Substitutions in a minibinder against F-type ATPase subunit delta

The target is F-type ATPase subunit delta from Candidatus Kaiserbacteria bacterium.

Target sequence: MATVEQLARRYAHAISHVSNEARVDDSSLVKNLVAHLKQNGRLKLLPHIARELENESARAQARAPKLEVAREEDKESAIKELHKKNVFETKVTVNRTLIRGWRVRTNNTLIDNSAKHSLVELYRNIIH

Starting binder sequence: SEEEEEEEEEMVAEFIYKLILRKLKSPELKRALKRFYKVLKKVRKGKGSKKKARKAFKKVMKKLRSEGKSYLIQLVMEIFEILI

Predicted complex (target, then binder):
Amino acid sequence: MATVEQLARRYAHAISHVSNEARVDDSSLVKNLVAHLKQNGRLKLLPHIARELENESARAQARAPKLEVAREEDKESAIKELHKKNVFETKVTVNRTLIRGWRVRTNNTLIDNSAKHSLVELYRNIIH
Amino acid sequence: SEEEEEEEEEMVAEFIYKLILRKLKSPELKRALKRFYKVLKKVRKGKGSKKKARKAFKKVMKKLRSEGKSYLIQLVMEIFEILI
């Protein structure tokens, strides 16, 4: 069980590495991988390799900074601000409840420059 | 055995399907691929229509070309060839 998962992870890392370095001929990659696995009696690793590739994608997606903008027109400004803070390659969504502006979650950090946040802070300052 | 060969073919097809799926960003294209794959599996089990399979295949091919993903066409063809 542990050996199967370790092998599958190594194959998945190799596949991801090759894909990241160049736009690889995926058909040739698959054919070579399948032939290699069959020759070594390891074809049953394919579902495990697929799962590990999916896990890598999910982990990469979870680590990506998440940018919410109040409106589509706020997107460009928000991205420029984030570049000044060395935050790149964000997942961008529209969240109209922000009213105006944007907010971003990076790692364990939240930066909130929305009108919603400003109104909440104003309200809290009034009521103590 | 024939059962082992069918299982191997299904493993390979599913692996290719998941590889293509992870490279797609368009929800519409993902849905087209998912429908294509489901139709092929039904035909393989004797429960589906080859006409529907060919129609779903053409739809995926058209969308791949229109979204600049023509390099994935060979993989989609391989799924079709394996399962049908």
């Amino acid at each position: 069980m542990a050996t199967v998962e370790q092998l599958a992870r190594r194959y998945a890392h190799a596949i991801s590495h090759v894909s990241n370095e160049a736009r690889v001929d995926d058909s040739s990659l698959v054919k070579n991988l399948v032939a290699h696995l069959k020759q070594n009696g390891r074809l049953k690793l394919l579902p495990h390799i697929a799962r590990e590739l999916e896990n890598e994608s999910a982990r990469a997606q979870a680590r990506a900074p998440k940018l919410e903008v109040a409106r589509e027109e706020d997107k460009e400004s928000a991205i420029k601000e984030l570049h000044k803070k060395n935050v790149f390659e964000t997942k961008v969504t529209v969240n109209r409840t922000l009213i105006r502006g944007w907010r971003v979650r990076t790692n364990n950090t939240l930066i909130d420059n929305s009108a919603k946040h400003s109104l909440v802070e104003l309200y809290r300052n009034i009521i103590h | 055995s024939e059962e082992e060969e069918e299982e191997e073919e299904e493993m390979v097809a599913e692996f290719i399907y998941k590889l293509i799926l992870r490279k797609l960003k368009s929800p519409e294209l993902k849905r087209a691929l998912k429908r294509f794959y489901k139709v092929l599996k039904k035909v393989r089990k004797g429960k589906g229509s080859k006409k529907k399979a060919r129609k779903a295949f053409k739809k995926v091919m058209k969308k791949l070309r229109s979204e600049g993903k023509s390099y994935l066409i060979q993989l989609v063809m391989e799924i079709f060839e394996i399962l049908i």

All structures and binding effects here are computed, not measured, and may be mistaken.

Q: With the starting design as the reference, what do Val12Ser in the binder's helix 1 and Gln74His in its helix 4 do?

A: Predicted binding is greatly reduced. Val12 rests against target Val34 and Gln74 against target Ser27, but the mutant cannot be placed reliably on the target. A small polar serine probably makes a poor partner for valine, though either substitution could be responsible.

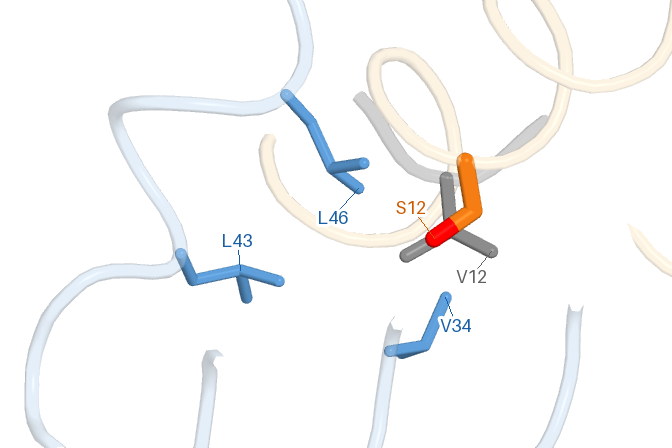
Val12Ser, with the old side chain in gray, the new in orange, and target Val34, Leu43 and Leu46 in blue. Dashes in these pictures mark polar contacts in a single prediction; a bond that most other predictions lack is treated as absent in the text.

Q: What about Leu19Met and Lys23Pro, both in helix 1?

A: They are predicted to be very damaging, and the binding mode becomes uncertain. Leu19 only grazes target Val30 and Leu53, whereas Lys23 forms a salt bridge with target Asp26. Proline removes that charge and may also distort the end of the helix.

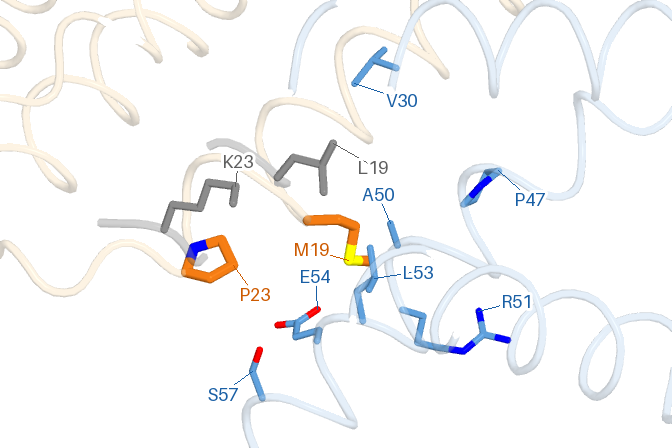
Leu19Met and Lys23Pro overlaid on the reference pose, with target Val30, Leu53 and Ser57.

Q: How does the binder fare with Glu8Val and Ile16Phe, on the same helix?

A: It is expected to be a much weaker binder. Glu8 lies against target Leu43 and Ile16 against target Val30. Phenylalanine may be too bulky here, but there is no dependable model of the mutant complex to check.

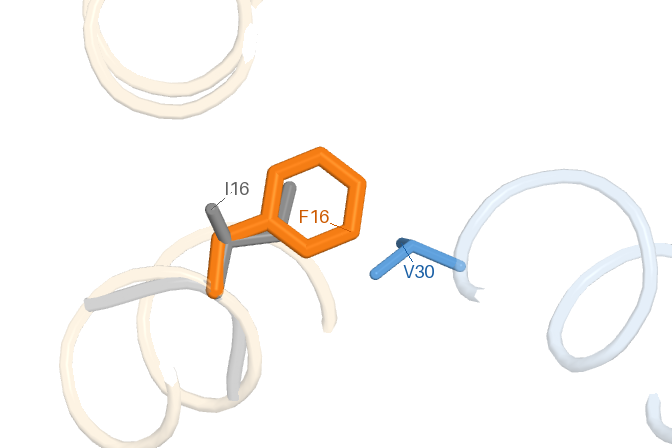
Ile16Phe overlaid on the reference pose, beside target Val30.

Q: Suppose helix 1 takes Phe15Met and Arg22Ser instead?

A: Predicted binding is far weaker, with no convincing arrangement of the complex. Phe15 occupies a hydrophobic patch formed by target Leu33, Leu46, Ile49, Ala50 and Leu53, while Arg22 touches target Leu53 and hydrogen-bonds to target Ser57. Flexible methionine may fill the patch less well than a ring, and serine lacks arginine's reach.

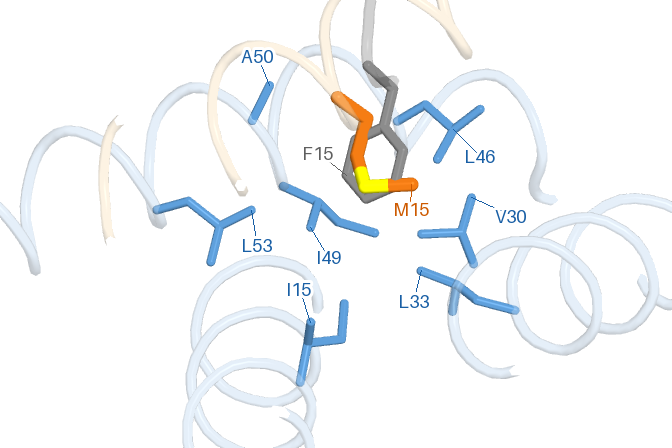
Phe15Met among target Leu33, Leu46, Ile49, Ala50 and Leu53.

Q: What follows from Leu19Tyr in helix 1 with Leu75Asn in helix 4?

A: Predicted binding is improved, and this mutant becomes the reference. Where leucine made little contact, Tyr19 packs against target Asp26, Leu29 and Val30 and hydrogen-bonds to that aspartate. A ring tipped with a hydroxyl plausibly suits this border between nonpolar and charged surface. Asn75 still touches target Asp26 and trades leucine's packing on target Ser27 for a hydrogen bond to its backbone. Binder Met11, Phe15 and Leu72 also gain contacts with target Leu46, Val30 and Asp26, respectively. The credit cannot be divided between the substitutions.

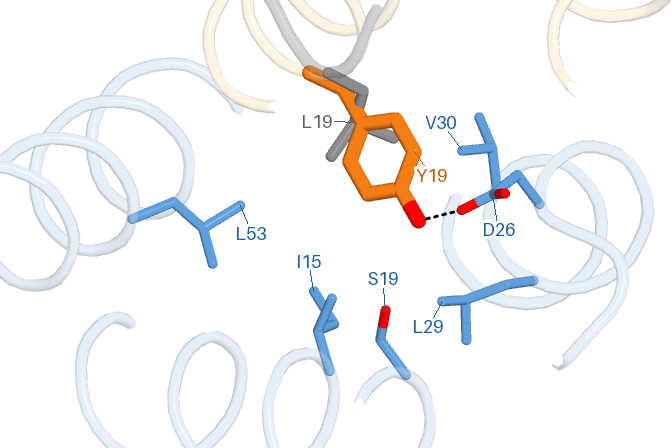
Leu19Tyr with target Asp26, Leu29, Val30 and Leu53.

Q: On this new reference, what is the effect of Arg22Lys with Tyr71Phe in helix 4?

A: The pair is predicted to impair binding severely. Lys22 only skims target Leu53, against which arginine packed, and binder Met11 loses target Leu46. Phe71 makes more contact with target Asp26 than tyrosine did, but offers the carboxylate no polar partner. These modest shifts do not fully explain so large an effect.

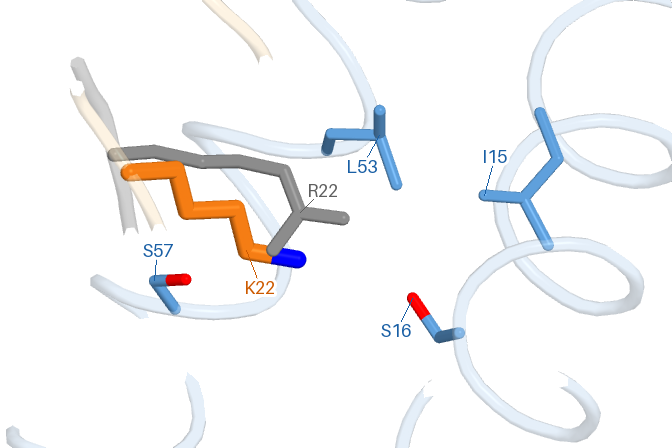
Arg22Lys near target Ser16, Leu53 and Ser57.

Q: What happens with Phe15Glu and Arg22Tyr?

A: Predicted binding is sharply reduced, and the binder finds no reliable placement. Putting a charge into the hydrophobic patch that held Phe15 is a likely cause, although replacing the arginine beside target Leu53 may contribute.

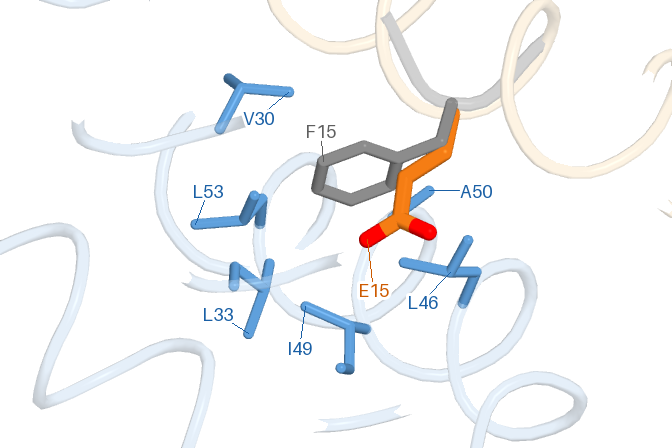
Phe15Glu overlaid on the reference pose, among target Leu33, Leu46, Ile49 and Leu53.

Q: And Phe15Tyr together with Tyr71Ala?

A: Predicted binding is weaker. Tyr15 touches the same target residues as phenylalanine, and position 71 stays marginal to target Asp26, but binder Met11 loses target Leu46. The added hydroxyl at position 15 may be uncomfortable in nonpolar surroundings.

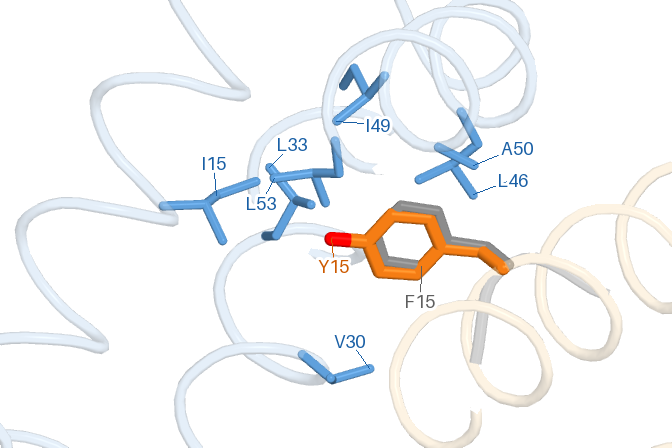
Phe15Tyr with target Val30, Leu33, Leu46 and Leu53.

Q: How do Glu8Asp and Lys23Trp compare with the reference?

A: This mutant is expected to be a weaker binder. Asp8 still meets target Leu43. Trp23 leans on target Ser19 and Arg23, giving up lysine's hydrogen bond to that serine and its salt bridge to target Asp26. Binder Tyr19 and Leu72 also stop packing on the aspartate. Gains elsewhere, including a hydrogen bond from Arg22 to target Ser57, apparently do not compensate.

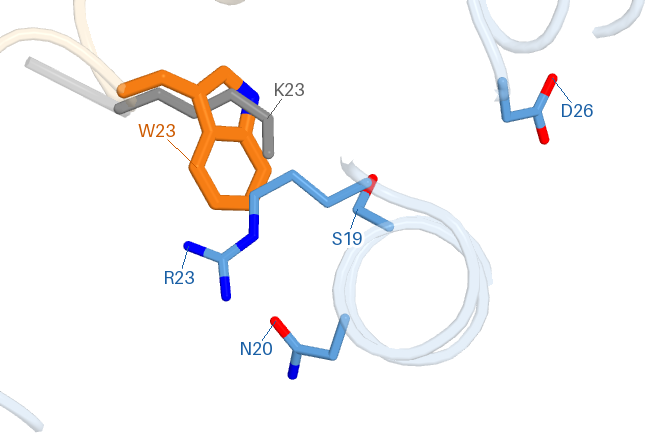
Lys23Trp beside target Ser19, Arg23 and Asp26.

Q: What if Met11Glu, in helix 1, accompanies Arg22Lys?

A: The combination is predicted to be highly damaging, leaving no trustworthy model of the complex. Met11 nestles against target Leu43, Lys44, Leu46 and Pro47, a largely nonpolar surface that probably disfavors glutamate despite the lysine. Arg22Lys, beside target Leu53, has already appeared in an unfavorable mutant and may share the blame.

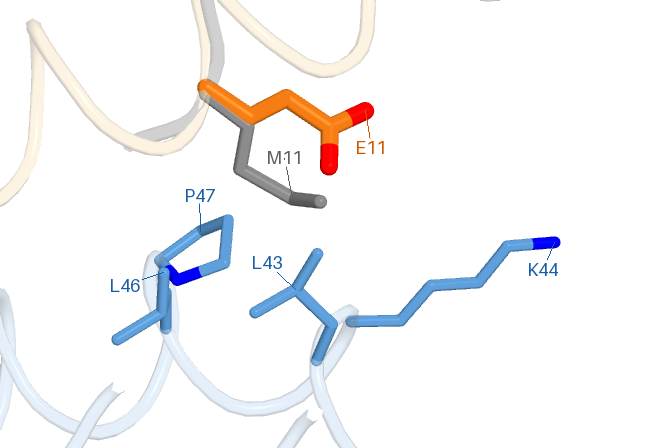
Met11Glu overlaid on the reference pose, with target Leu43, Lys44, Leu46 and Pro47.

Q: What do Phe15Ile and, in helix 4, Glu78Asp bring?

A: Predicted binding is much weaker, and the pose is unresolved. Branched isoleucine may not cover the patch as the ring does. Glu78 hydrogen-bonds to target Ser27 and forms a salt bridge with target Lys31, partners that the shorter aspartate might struggle to reach.

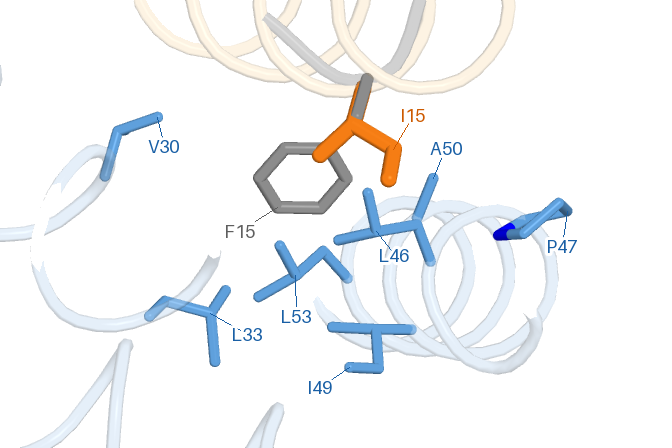
Phe15Ile overlaid on the reference pose, among target Leu33, Leu46, Ile49 and Leu53.

Q: How about Lys18Tyr in helix 1 and Leu72Lys in helix 4?

A: Predicted binding is greatly reduced. Tyr18 keeps lysine's contact with target Ala50 and adds target Glu54. Position 72 leaves target Asp26, its lysine hydrogen-bonding to the backbone of target Ala22 and Val24. Meanwhile binder Asn75 loses target Asp26 and Ser27, and Lys23 its bond to target Ser19. The new contacts may displace more useful ones.

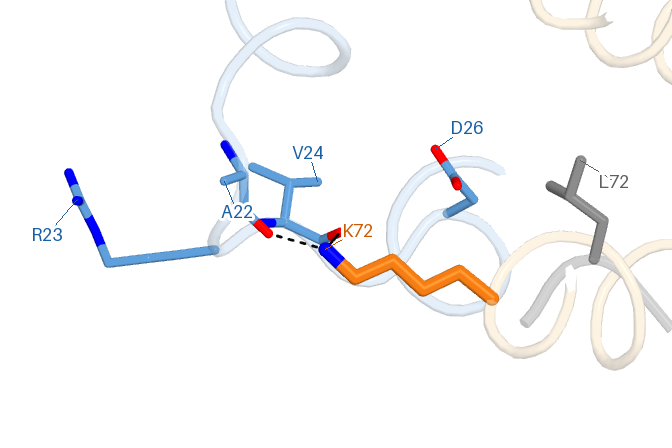
Leu72Lys near target Ala22, Val24 and Asp26, with the old binder overlaid on the new pose.

Q: What is the result of Lys23Arg with Glu78Ile?

A: They are predicted to impair binding substantially. Binder Arg23 preserves the salt bridge to target Asp26 but not the hydrogen bond to target Ser19. Ile78 still touches target Lys31, yet can neither pair with its charge nor hydrogen-bond to target Ser27. These lost polar links are a plausible cause.

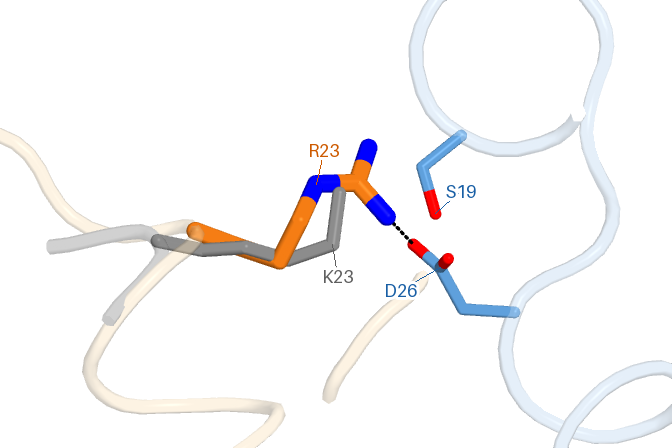
Lys23Arg with target Ser19 and Asp26.

Q: What comes of Glu8Ile and Phe15Leu?

A: The mutant is expected to be a far weaker binder, and its position on the target is unclear. Hydrophobicity alone may not suffice in the patch around Phe15, though the substitution beside target Leu43 could also matter.

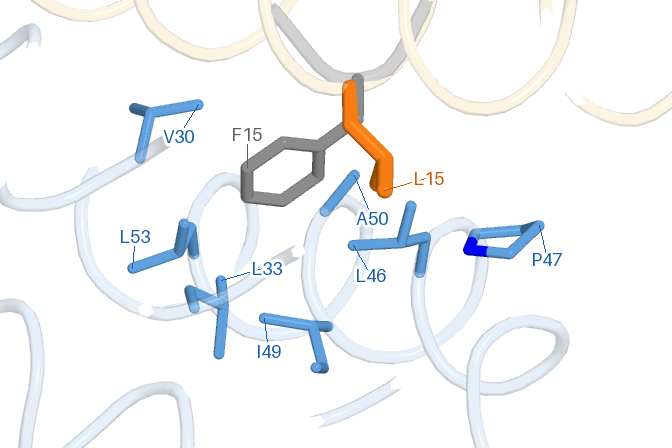
Phe15Leu overlaid on the reference pose, among target Leu33, Leu46, Ile49 and Leu53.

Q: Suppose Lys23Tyr is paired with Lys25Tyr in the adjoining loop?

A: Predicted binding is much reduced. Tyr23 keeps the hydrogen bond to target Ser19, and Tyr25 rests on target Gln61 and Thr90, but the lysines' salt bridges to target Asp26 and Glu89 disappear. The binder shifts, and Asn75 and Glu78 lose their hydrogen bonds to target Ser27. The charges may help to hold it in place.

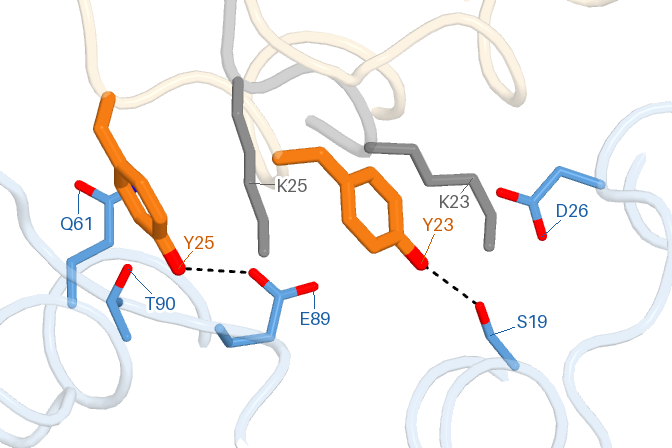
Lys23Tyr and Lys25Tyr with target Ser19, Asp26, Gln61, Glu89 and Thr90.

Q: How does Glu8Ile fare alongside Ile16Val?

A: Predicted binding is far weaker. Ile8 maintains the contact with target Leu43, while Val16, a carbon smaller than isoleucine, hardly reaches target Val30. Looser packing could be responsible, as could the loss of charge at position 8.

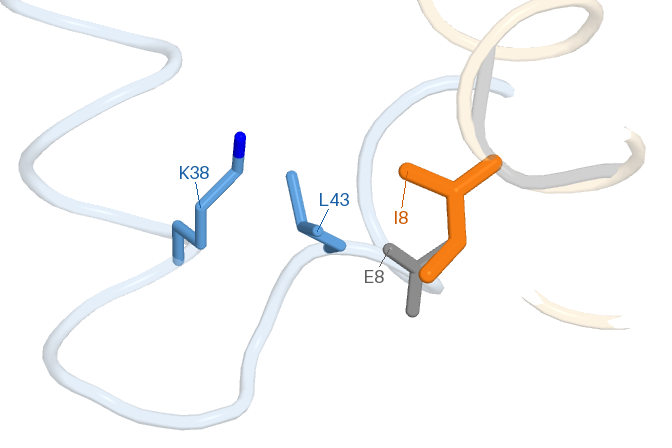
Glu8Ile near target Lys38 and Leu43.

Q: What about Arg22Leu with Asn75Leu?

A: The pair is predicted to be advantageous and is carried into the reference. Leu22 retains the contact with target Leu53 and adds target Glu54. Leu75, restoring the starting residue, gives up asparagine's backbone hydrogen bond and packs against target Asp26, Ser27 and Val30. Leucine favors helices and nonpolar packing, which may help at either site, even though binder Met11 loses target Leu46.

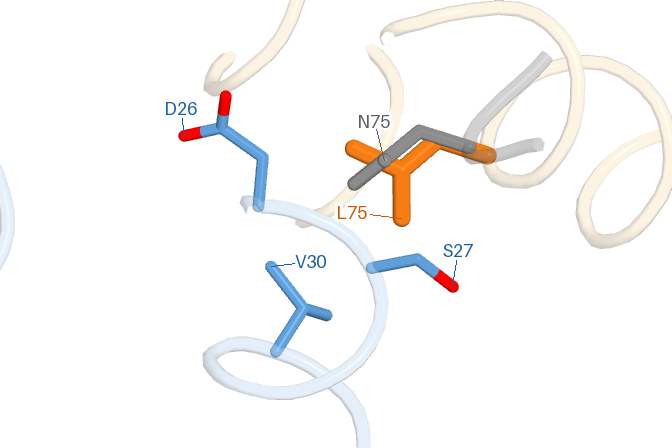
Asn75Leu with target Asp26, Ser27 and Val30.

Q: From there, what do Phe15Tyr and Tyr71Trp do?

A: Predicted binding is reduced. Trp71 turns a glancing contact with target Asp26 into a hydrogen bond, and binder Lys18 gains a salt bridge to target Glu54. However, Tyr15 exchanges target Ile49 and Ala50 for target Ile15, Leu22 loses its packing, and Lys23 loses its bond to target Ser19. As before, the hydroxyl may suit the hydrophobic patch poorly.

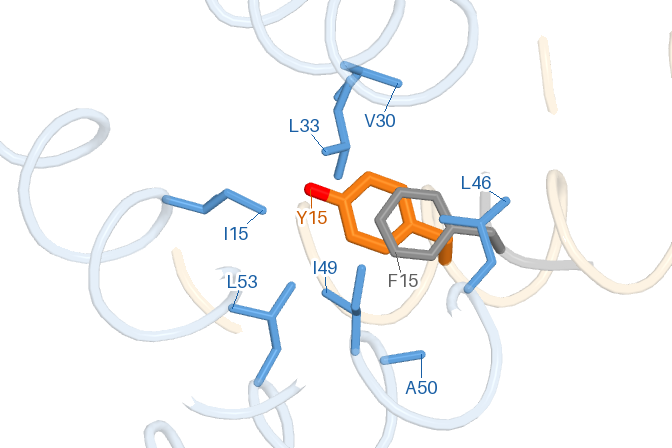
Phe15Tyr with target Ile15, Leu46, Ile49, Ala50 and Leu53.

The best design overall is the reference produced by Arg22Leu and Asn75Leu. Because position 75 has reverted, it differs from the start only by Leu19Tyr and Arg22Leu, and its predicted binding is much stronger, with a confidently modelled interface.

Final binder sequence: SEEEEEEEEEMVAEFIYKYILLKLKSPELKRALKRFYKVLKKVRKGKGSKKKARKAFKKVMKKLRSEGKSYLIQLVMEIFEILI

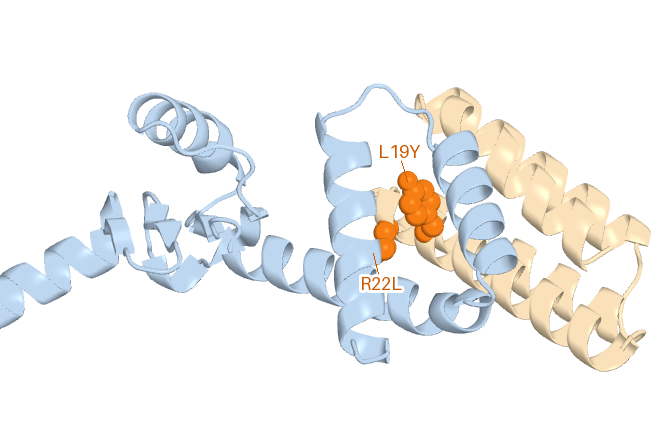
The final complex, with the target in pale blue, the binder in pale orange, and the Leu19Tyr and Arg22Leu side chains as orange spheres.

Since substitutions come in pairs, the preferences at single positions are inferences. The predictions favor a nonpolar face on binder helix 1: Phe15 in the patch around target Leu33, Leu46 and Leu53, supported by Met11, Val12 and Ile16. They favor tyrosine at 19, spanning target Val30 and Asp26, together with leucine at 22 against target Leu53. Around this core they favor complementary charges, with Lys23 facing target Asp26 and Glu78 facing target Lys31, while Leu72 and Leu75 add packing from helix 4. They argue against replacing Phe15, even with tyrosine or another hydrophobic residue, against charged or polar side chains at 11 and 12, against resizing Ile16, and against trading the salt bridges for uncharged bulk.